Engineer: The target is the FlaF protein from Rhodobacterales: MSISAYKQTIRESASPKQIEARVFARITGSMEQHRANWLAARDKFARTAVLAHGLRDAVAENRVLWSRLRTDLTDENNQLPAELRANLLSIAMWVDRTCGVVIGGGDGLPALIDVNQNILGGLSGQRPTPAAVTQDGTQSHAQAV

The starting design is a 78-residue minibinder: MSKRMRELRRLARRVEAGIKAARKKLKAGDKQGVAKDFRDLWFQAYDLAYMAPEDPAFNKEMRSLAKQADKYAAKARA

How does it sit?

Analyst: All structures and outcomes here are computed, with nothing measured in a lab. Binder helix 2 lays W42, F43, Y46 and Y50 across a helical target surface that includes V23, I27, V64 and L65. Binder R39 and D47 add salt bridges, as do R63 and D70 on helix 3. Helix 1 makes little contact.

Engineer: The first trial is K to R at position 3, a helix 1 site with no steady target contact. Is it correct to say this outperforms the start?

Analyst: No, predicted performance is on par. Arginine finds no partner either, and the start remains the running best.

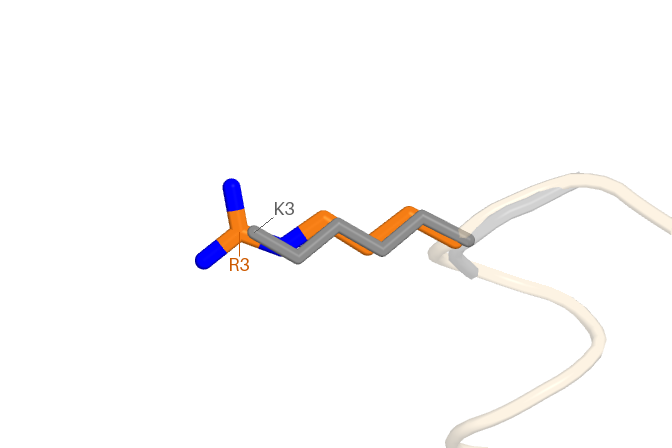
K to R at position 3, old binder laid onto the new pose, with the old side chain gray, the new orange, and target residues (blue elsewhere) too distant to draw. Each close-up shows one of several predicted models, with close polar atoms joined by dashes; some don't hold up in repeat predictions, and the text doesn't count them.

Engineer: On helix 2, M51 grazes target Y6, R22 and R26. Is complex formation favoured or disfavoured by M to K at position 51?

Analyst: Neither, as modelled. Lysine sits near the similarly charged target R22, apparently at little cost.

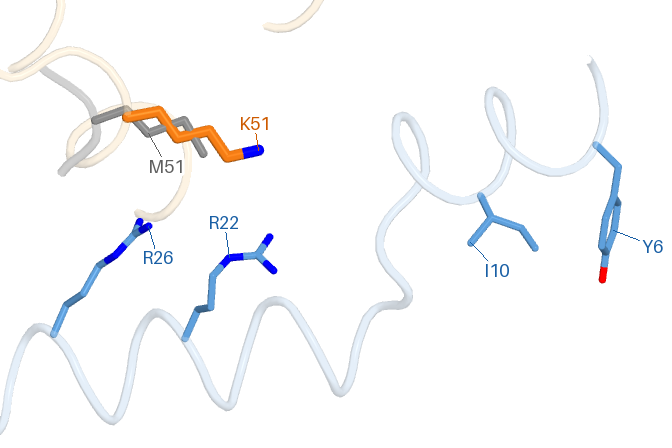
M to K at position 51, with target Y6, I10, R22 and R26.

Engineer: Helix 3's A66 has no steady target contact. Is A to R at position 66 predicted to bind better?

Analyst: No, predicted comparable. Arginine gains no partner, while binder W42 loses its contact with target L65 and binder R63 its salt bridge to target E61.

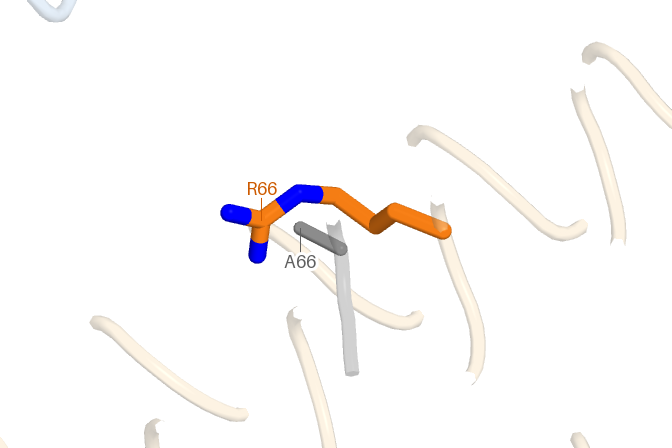
A to R at position 66, with no target residue close enough to draw.

Engineer: On helix 1, E7 brushes target R11. Does E to M at position 7 outperform the running best?

Analyst: No, it is predicted to be on par. Methionine makes no lasting contact, suggesting that the glutamate's contact matters little.

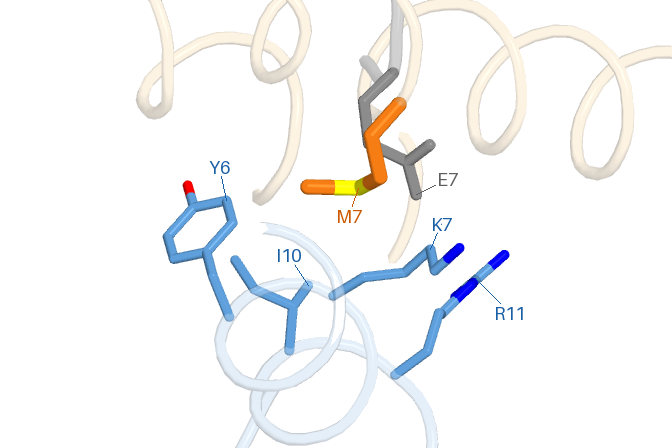
E to M at position 7, with target Y6, K7, I10 and R11.

Engineer: Helix 2's F43 rests against target E20, V23 and L65. Is binding favoured or disfavoured by F to K at position 43?

Analyst: Disfavoured, in the prediction. The binder can no longer be placed reliably, probably because a charged side chain suits the nonpolar valine and leucine poorly.

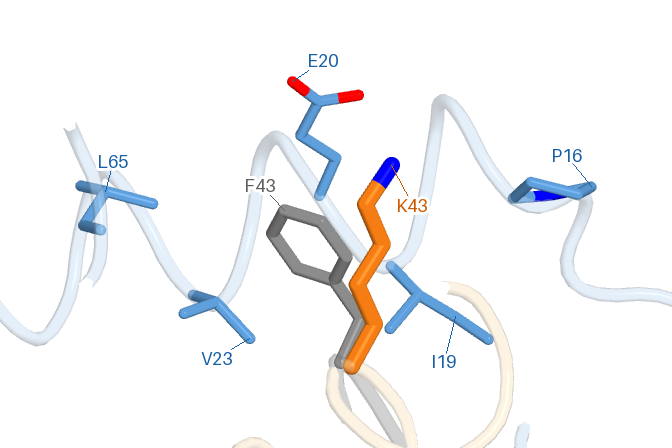
F to K at position 43, laid onto the earlier pose, with target E20, V23 and L65.

Engineer: Back at the glutamate that brushes target R11, is E to N at position 7 predicted to bind better?

Analyst: No, predicted comparable. Asparagine lies against target Q8 without evident benefit.

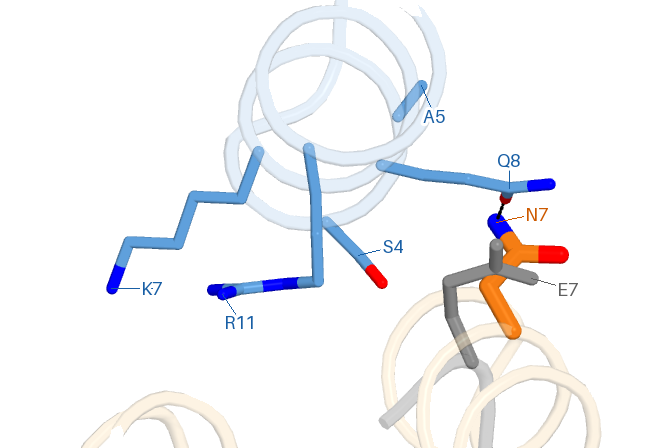
E to N at position 7, with target K7, Q8 and R11.

Engineer: Helix 2's W42 presses against target V64, L65 and R68. Does W to A at position 42 outperform the running best?

Analyst: No, it is predicted to underperform, and no dependable arrangement emerges. A methyl group presumably cannot cover the surface that the broad indole ring does.

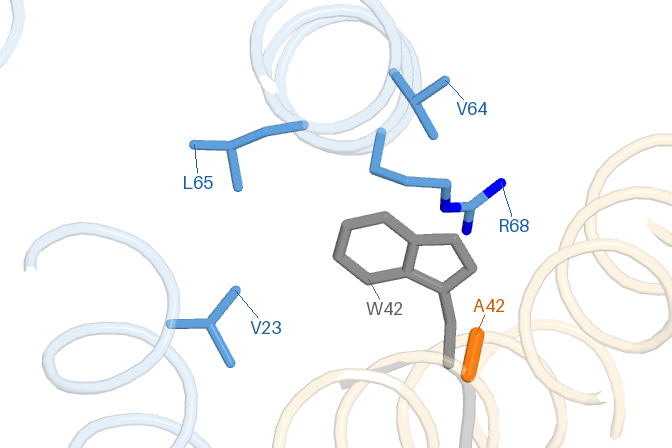
W to A at position 42, laid onto the earlier pose, with target V64, L65 and R68.

Engineer: On helix 1, L8 skims target Y6 and I10. Is binding favoured or disfavoured by L to F at position 8?

Analyst: Neither, as computed. The ring makes no steady contact, so its bulk probably goes unused.

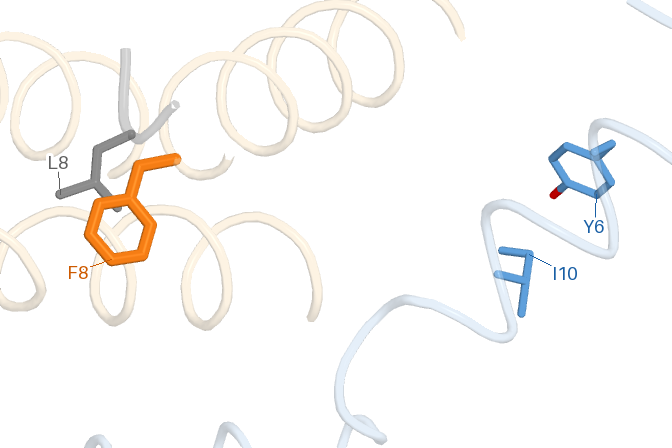
L to F at position 8, with target Y6 and I10.

Engineer: Helix 2's Y50 lies against target R26 and I27 and hydrogen-bonds to E61. Is Y to I at position 50 predicted to bind better?

Analyst: No, predicted comparable. The binder shifts and isoleucine touches only target R26, so tyrosine's other contacts seem dispensable.

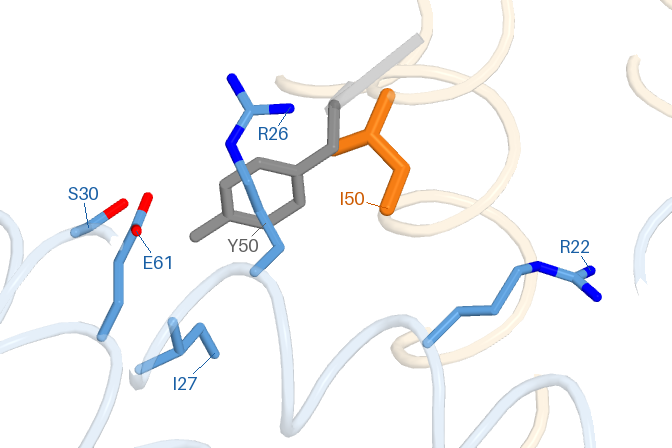
Y to I at position 50, with target R26, I27 and E61.

Engineer: W to E at position 42 replaces the ring covering target V64, L65 and R68. Does it outperform the running best?

Analyst: No, it underperforms in the prediction, with no trustworthy placement. Glutamate could in principle pair with target R68, but nonpolar coverage seems to matter more here.

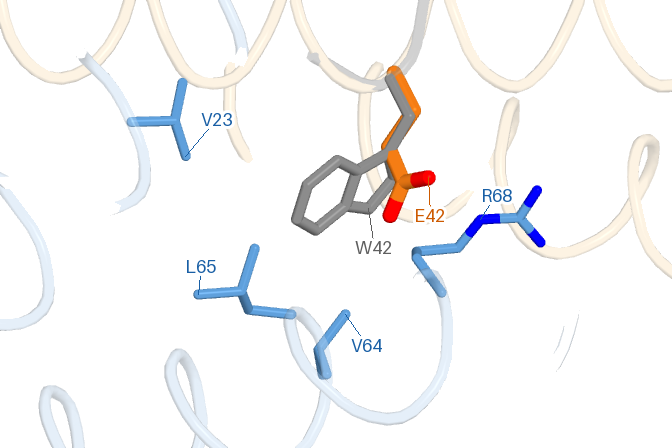
W to E at position 42, laid onto the earlier pose, with target V64, L65 and R68.

Engineer: On helix 3, A73 only just reaches target R68. Is binding favoured or disfavoured by A to D at position 73?

Analyst: Strongly favoured, as modelled, and this becomes the running best. Aspartate forms a salt bridge with target R68, which likely outweighs repulsion from target D72 nearby.

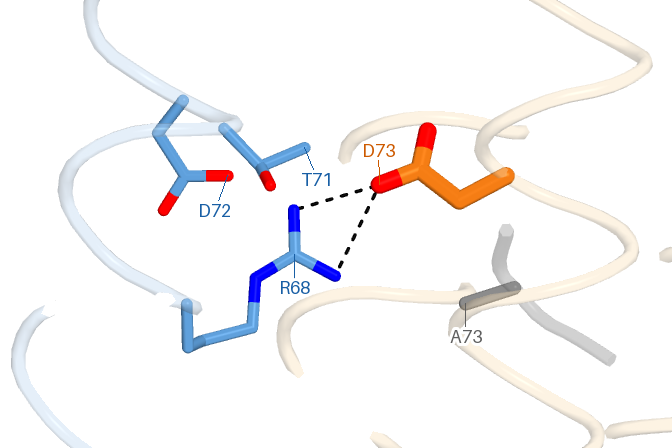
A to D at position 73, with target R68, T71 and D72.

Engineer: Nearby, binder D70 also pairs with target R68. Is D to E at position 70 predicted to bind better?

Analyst: No, predicted worse. The binder shifts, and glutamate lies against target V64 without the salt bridge. Binder Y50 gains a hydrogen bond to target S30 and binder D73 presses against target R68, but these apparently do not compensate. The longer acid probably fits the pairing poorly.

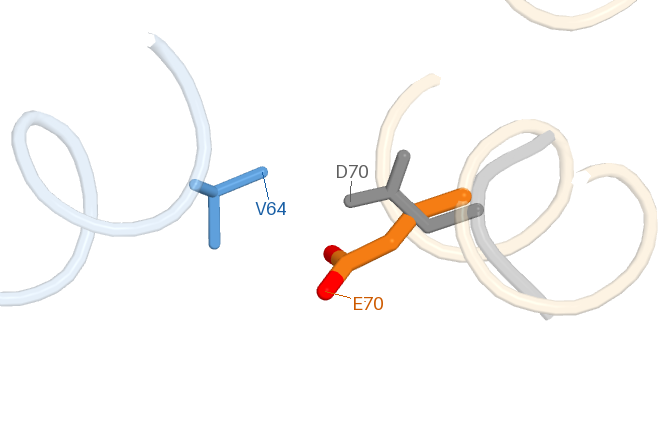
D to E at position 70, old binder laid onto the new pose, with target V64.

Engineer: Helix 3's R63 forms a salt bridge with target E61. Does R to K at position 63 outperform the running best?

Analyst: Yes, it is predicted to, and the edit is carried forward alongside D73. Lysine keeps the same bridge, so the contacts do not explain the gain.

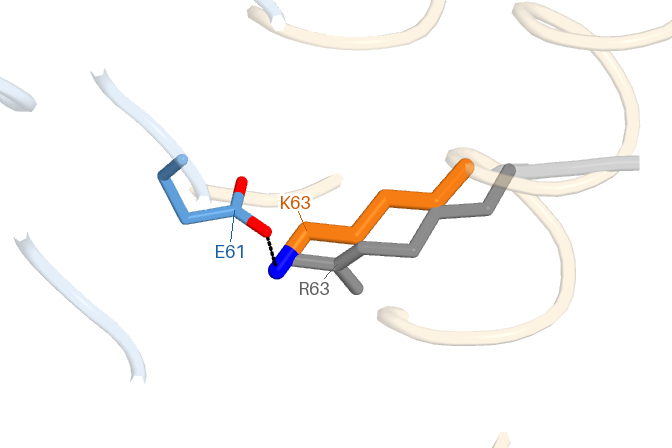
R to K at position 63, with target E61.

Engineer: Binder Y50 still meets target R26 and I27 and hydrogen-bonds to E61. Is binding favoured or disfavoured by Y to F at position 50?

Analyst: Neither, by prediction. Phenylalanine keeps the packing, loses the bond to target E61 and makes a backbone hydrogen bond with target R26. The hydroxyl appears unnecessary.

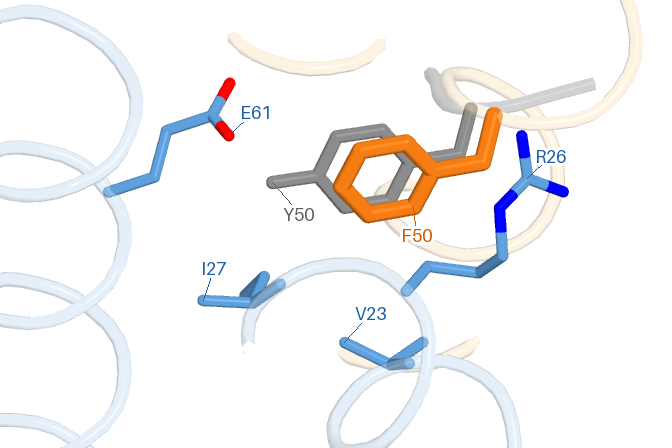
Y to F at position 50, with target V23, R26, I27 and E61.

Engineer: W to Y at position 42 changes the ring over target V64, L65 and R68. Is this predicted to be the better binder?

Analyst: No, predicted far worse. The binder moves, and tyrosine touches target V64 and R68 but misses L65. Together with alanine and glutamate, this suggests that the site needs tryptophan's size and shape.

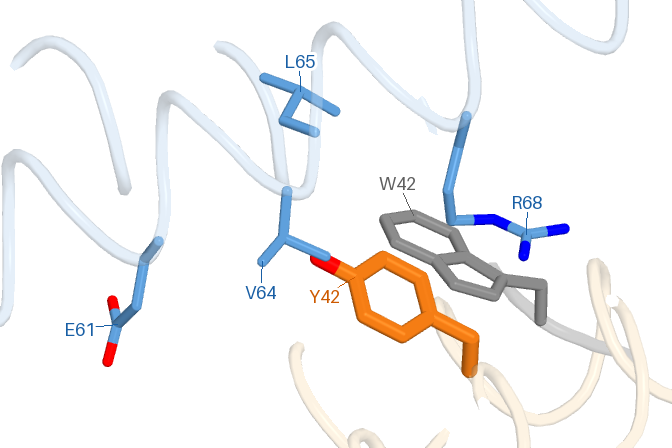
W to Y at position 42, with target E61, V64, L65 and R68.

Engineer: Y to G at position 50 removes the side chain contacting target R26, I27 and E61. Does it outperform the running best?

Analyst: Yes, as computed, and it becomes the running best. Glycine hardly reaches target R26, but binder Y46 gains a backbone hydrogen bond with that residue, and binder D47 settles against target V23. Removing the side chain may let helix 2 seat more closely than the bulky isoleucine or phenylalanine allows.

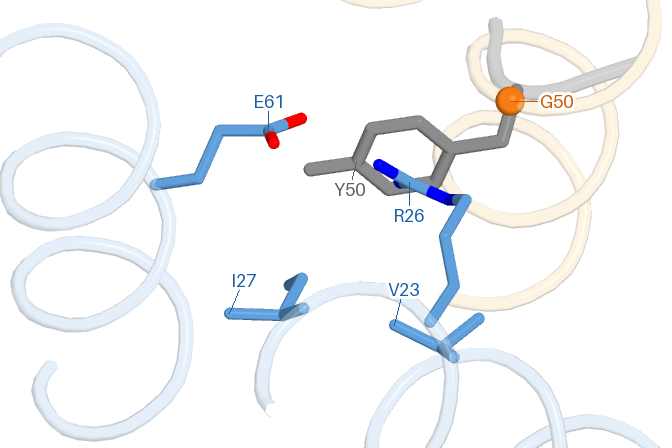
Y to G at position 50, with target V23, R26, I27 and E61.

Engineer: Binder E7 now sits near target E12, another acid. Is binding favoured or disfavoured by E to D at position 7?

Analyst: Neither, as modelled. Aspartate hydrogen-bonds to target Y6 and touches I10. Binder L8, L11 and M51 gain contacts with target Y6, I10 and T9 respectively, and binder D40 no longer lies near target E20. The contacts do not explain why no gain follows.

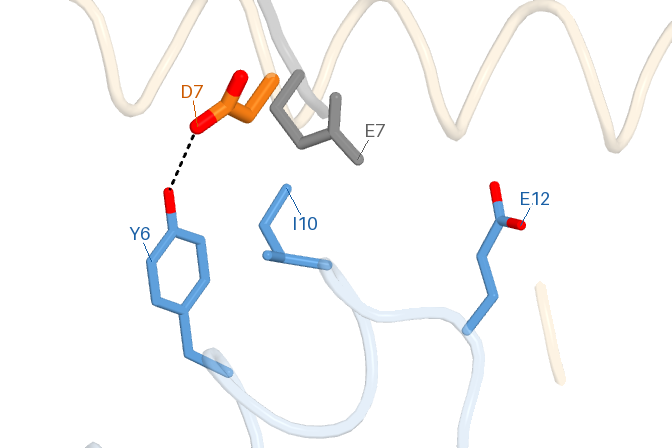
E to D at position 7, with target Y6, I10 and E12.

Engineer: Helix 2's F38 has no steady target contact. Is F to Y at position 38 predicted to bind better?

Analyst: No, predicted comparable. Tyrosine grazes target R68, probably too lightly to matter.

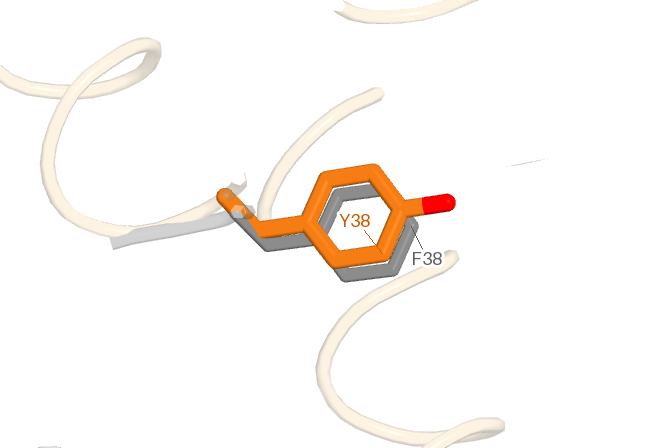
F to Y at position 38, with no target residue close enough to draw.

Engineer: Helix 2's D47 rests against target I19 and V23 and pairs with R22. Does D to P at position 47 outperform the running best?

Analyst: No, it is predicted to underperform badly, with no reliable placement. Proline cannot form the salt bridge and probably distorts the helix, and this trial cannot separate those effects.

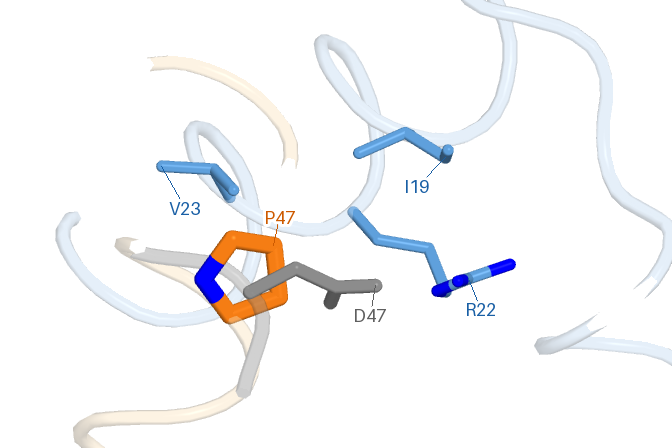
D to P at position 47, laid onto the earlier pose, with target I19, R22 and V23.

Engineer: Which design ranks best overall?

Analyst: The one combining A to D at position 73, R to K at position 63 and Y to G at position 50. Its interface is confidently modelled, and it is predicted to bind far better than the start.

Its sequence is: MSKRMRELRRLARRVEAGIKAARKKLKAGDKQGVAKDFRDLWFQAYDLAGMAPEDPAFNKEMKSLAKQADKYDAKARA

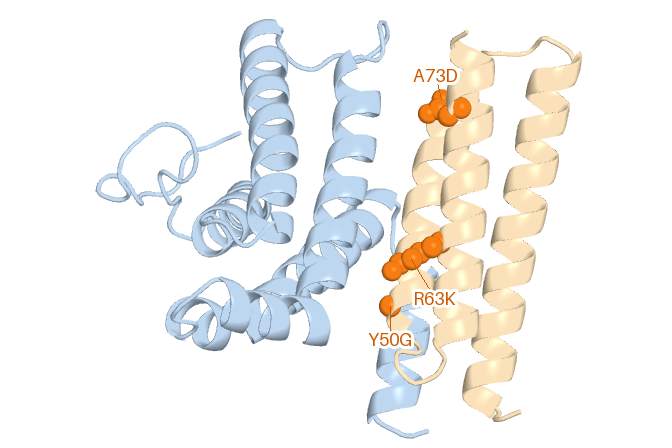
The final complex, with the target pale blue, the binder pale orange and side chains that differ from the start as orange spheres.

Engineer: What does this target want from a binder?

Analyst: The predictions favour an aromatic core on helix 2, with W42 and F43 against target V23, L65 and R68, and the untested Y46 alongside. Around it they favour complementary charges: binder aspartates at 70 and 73 for target R68, aspartate at 47 for target R22, and lysine at 63 for target E61. Glycine does best among the residues tried at 50, while the edits on helix 1 and at 38, 51 and 66 make little difference. They argue against smaller residues at 42, lysine at 43, proline at 47 and the longer acid at 70.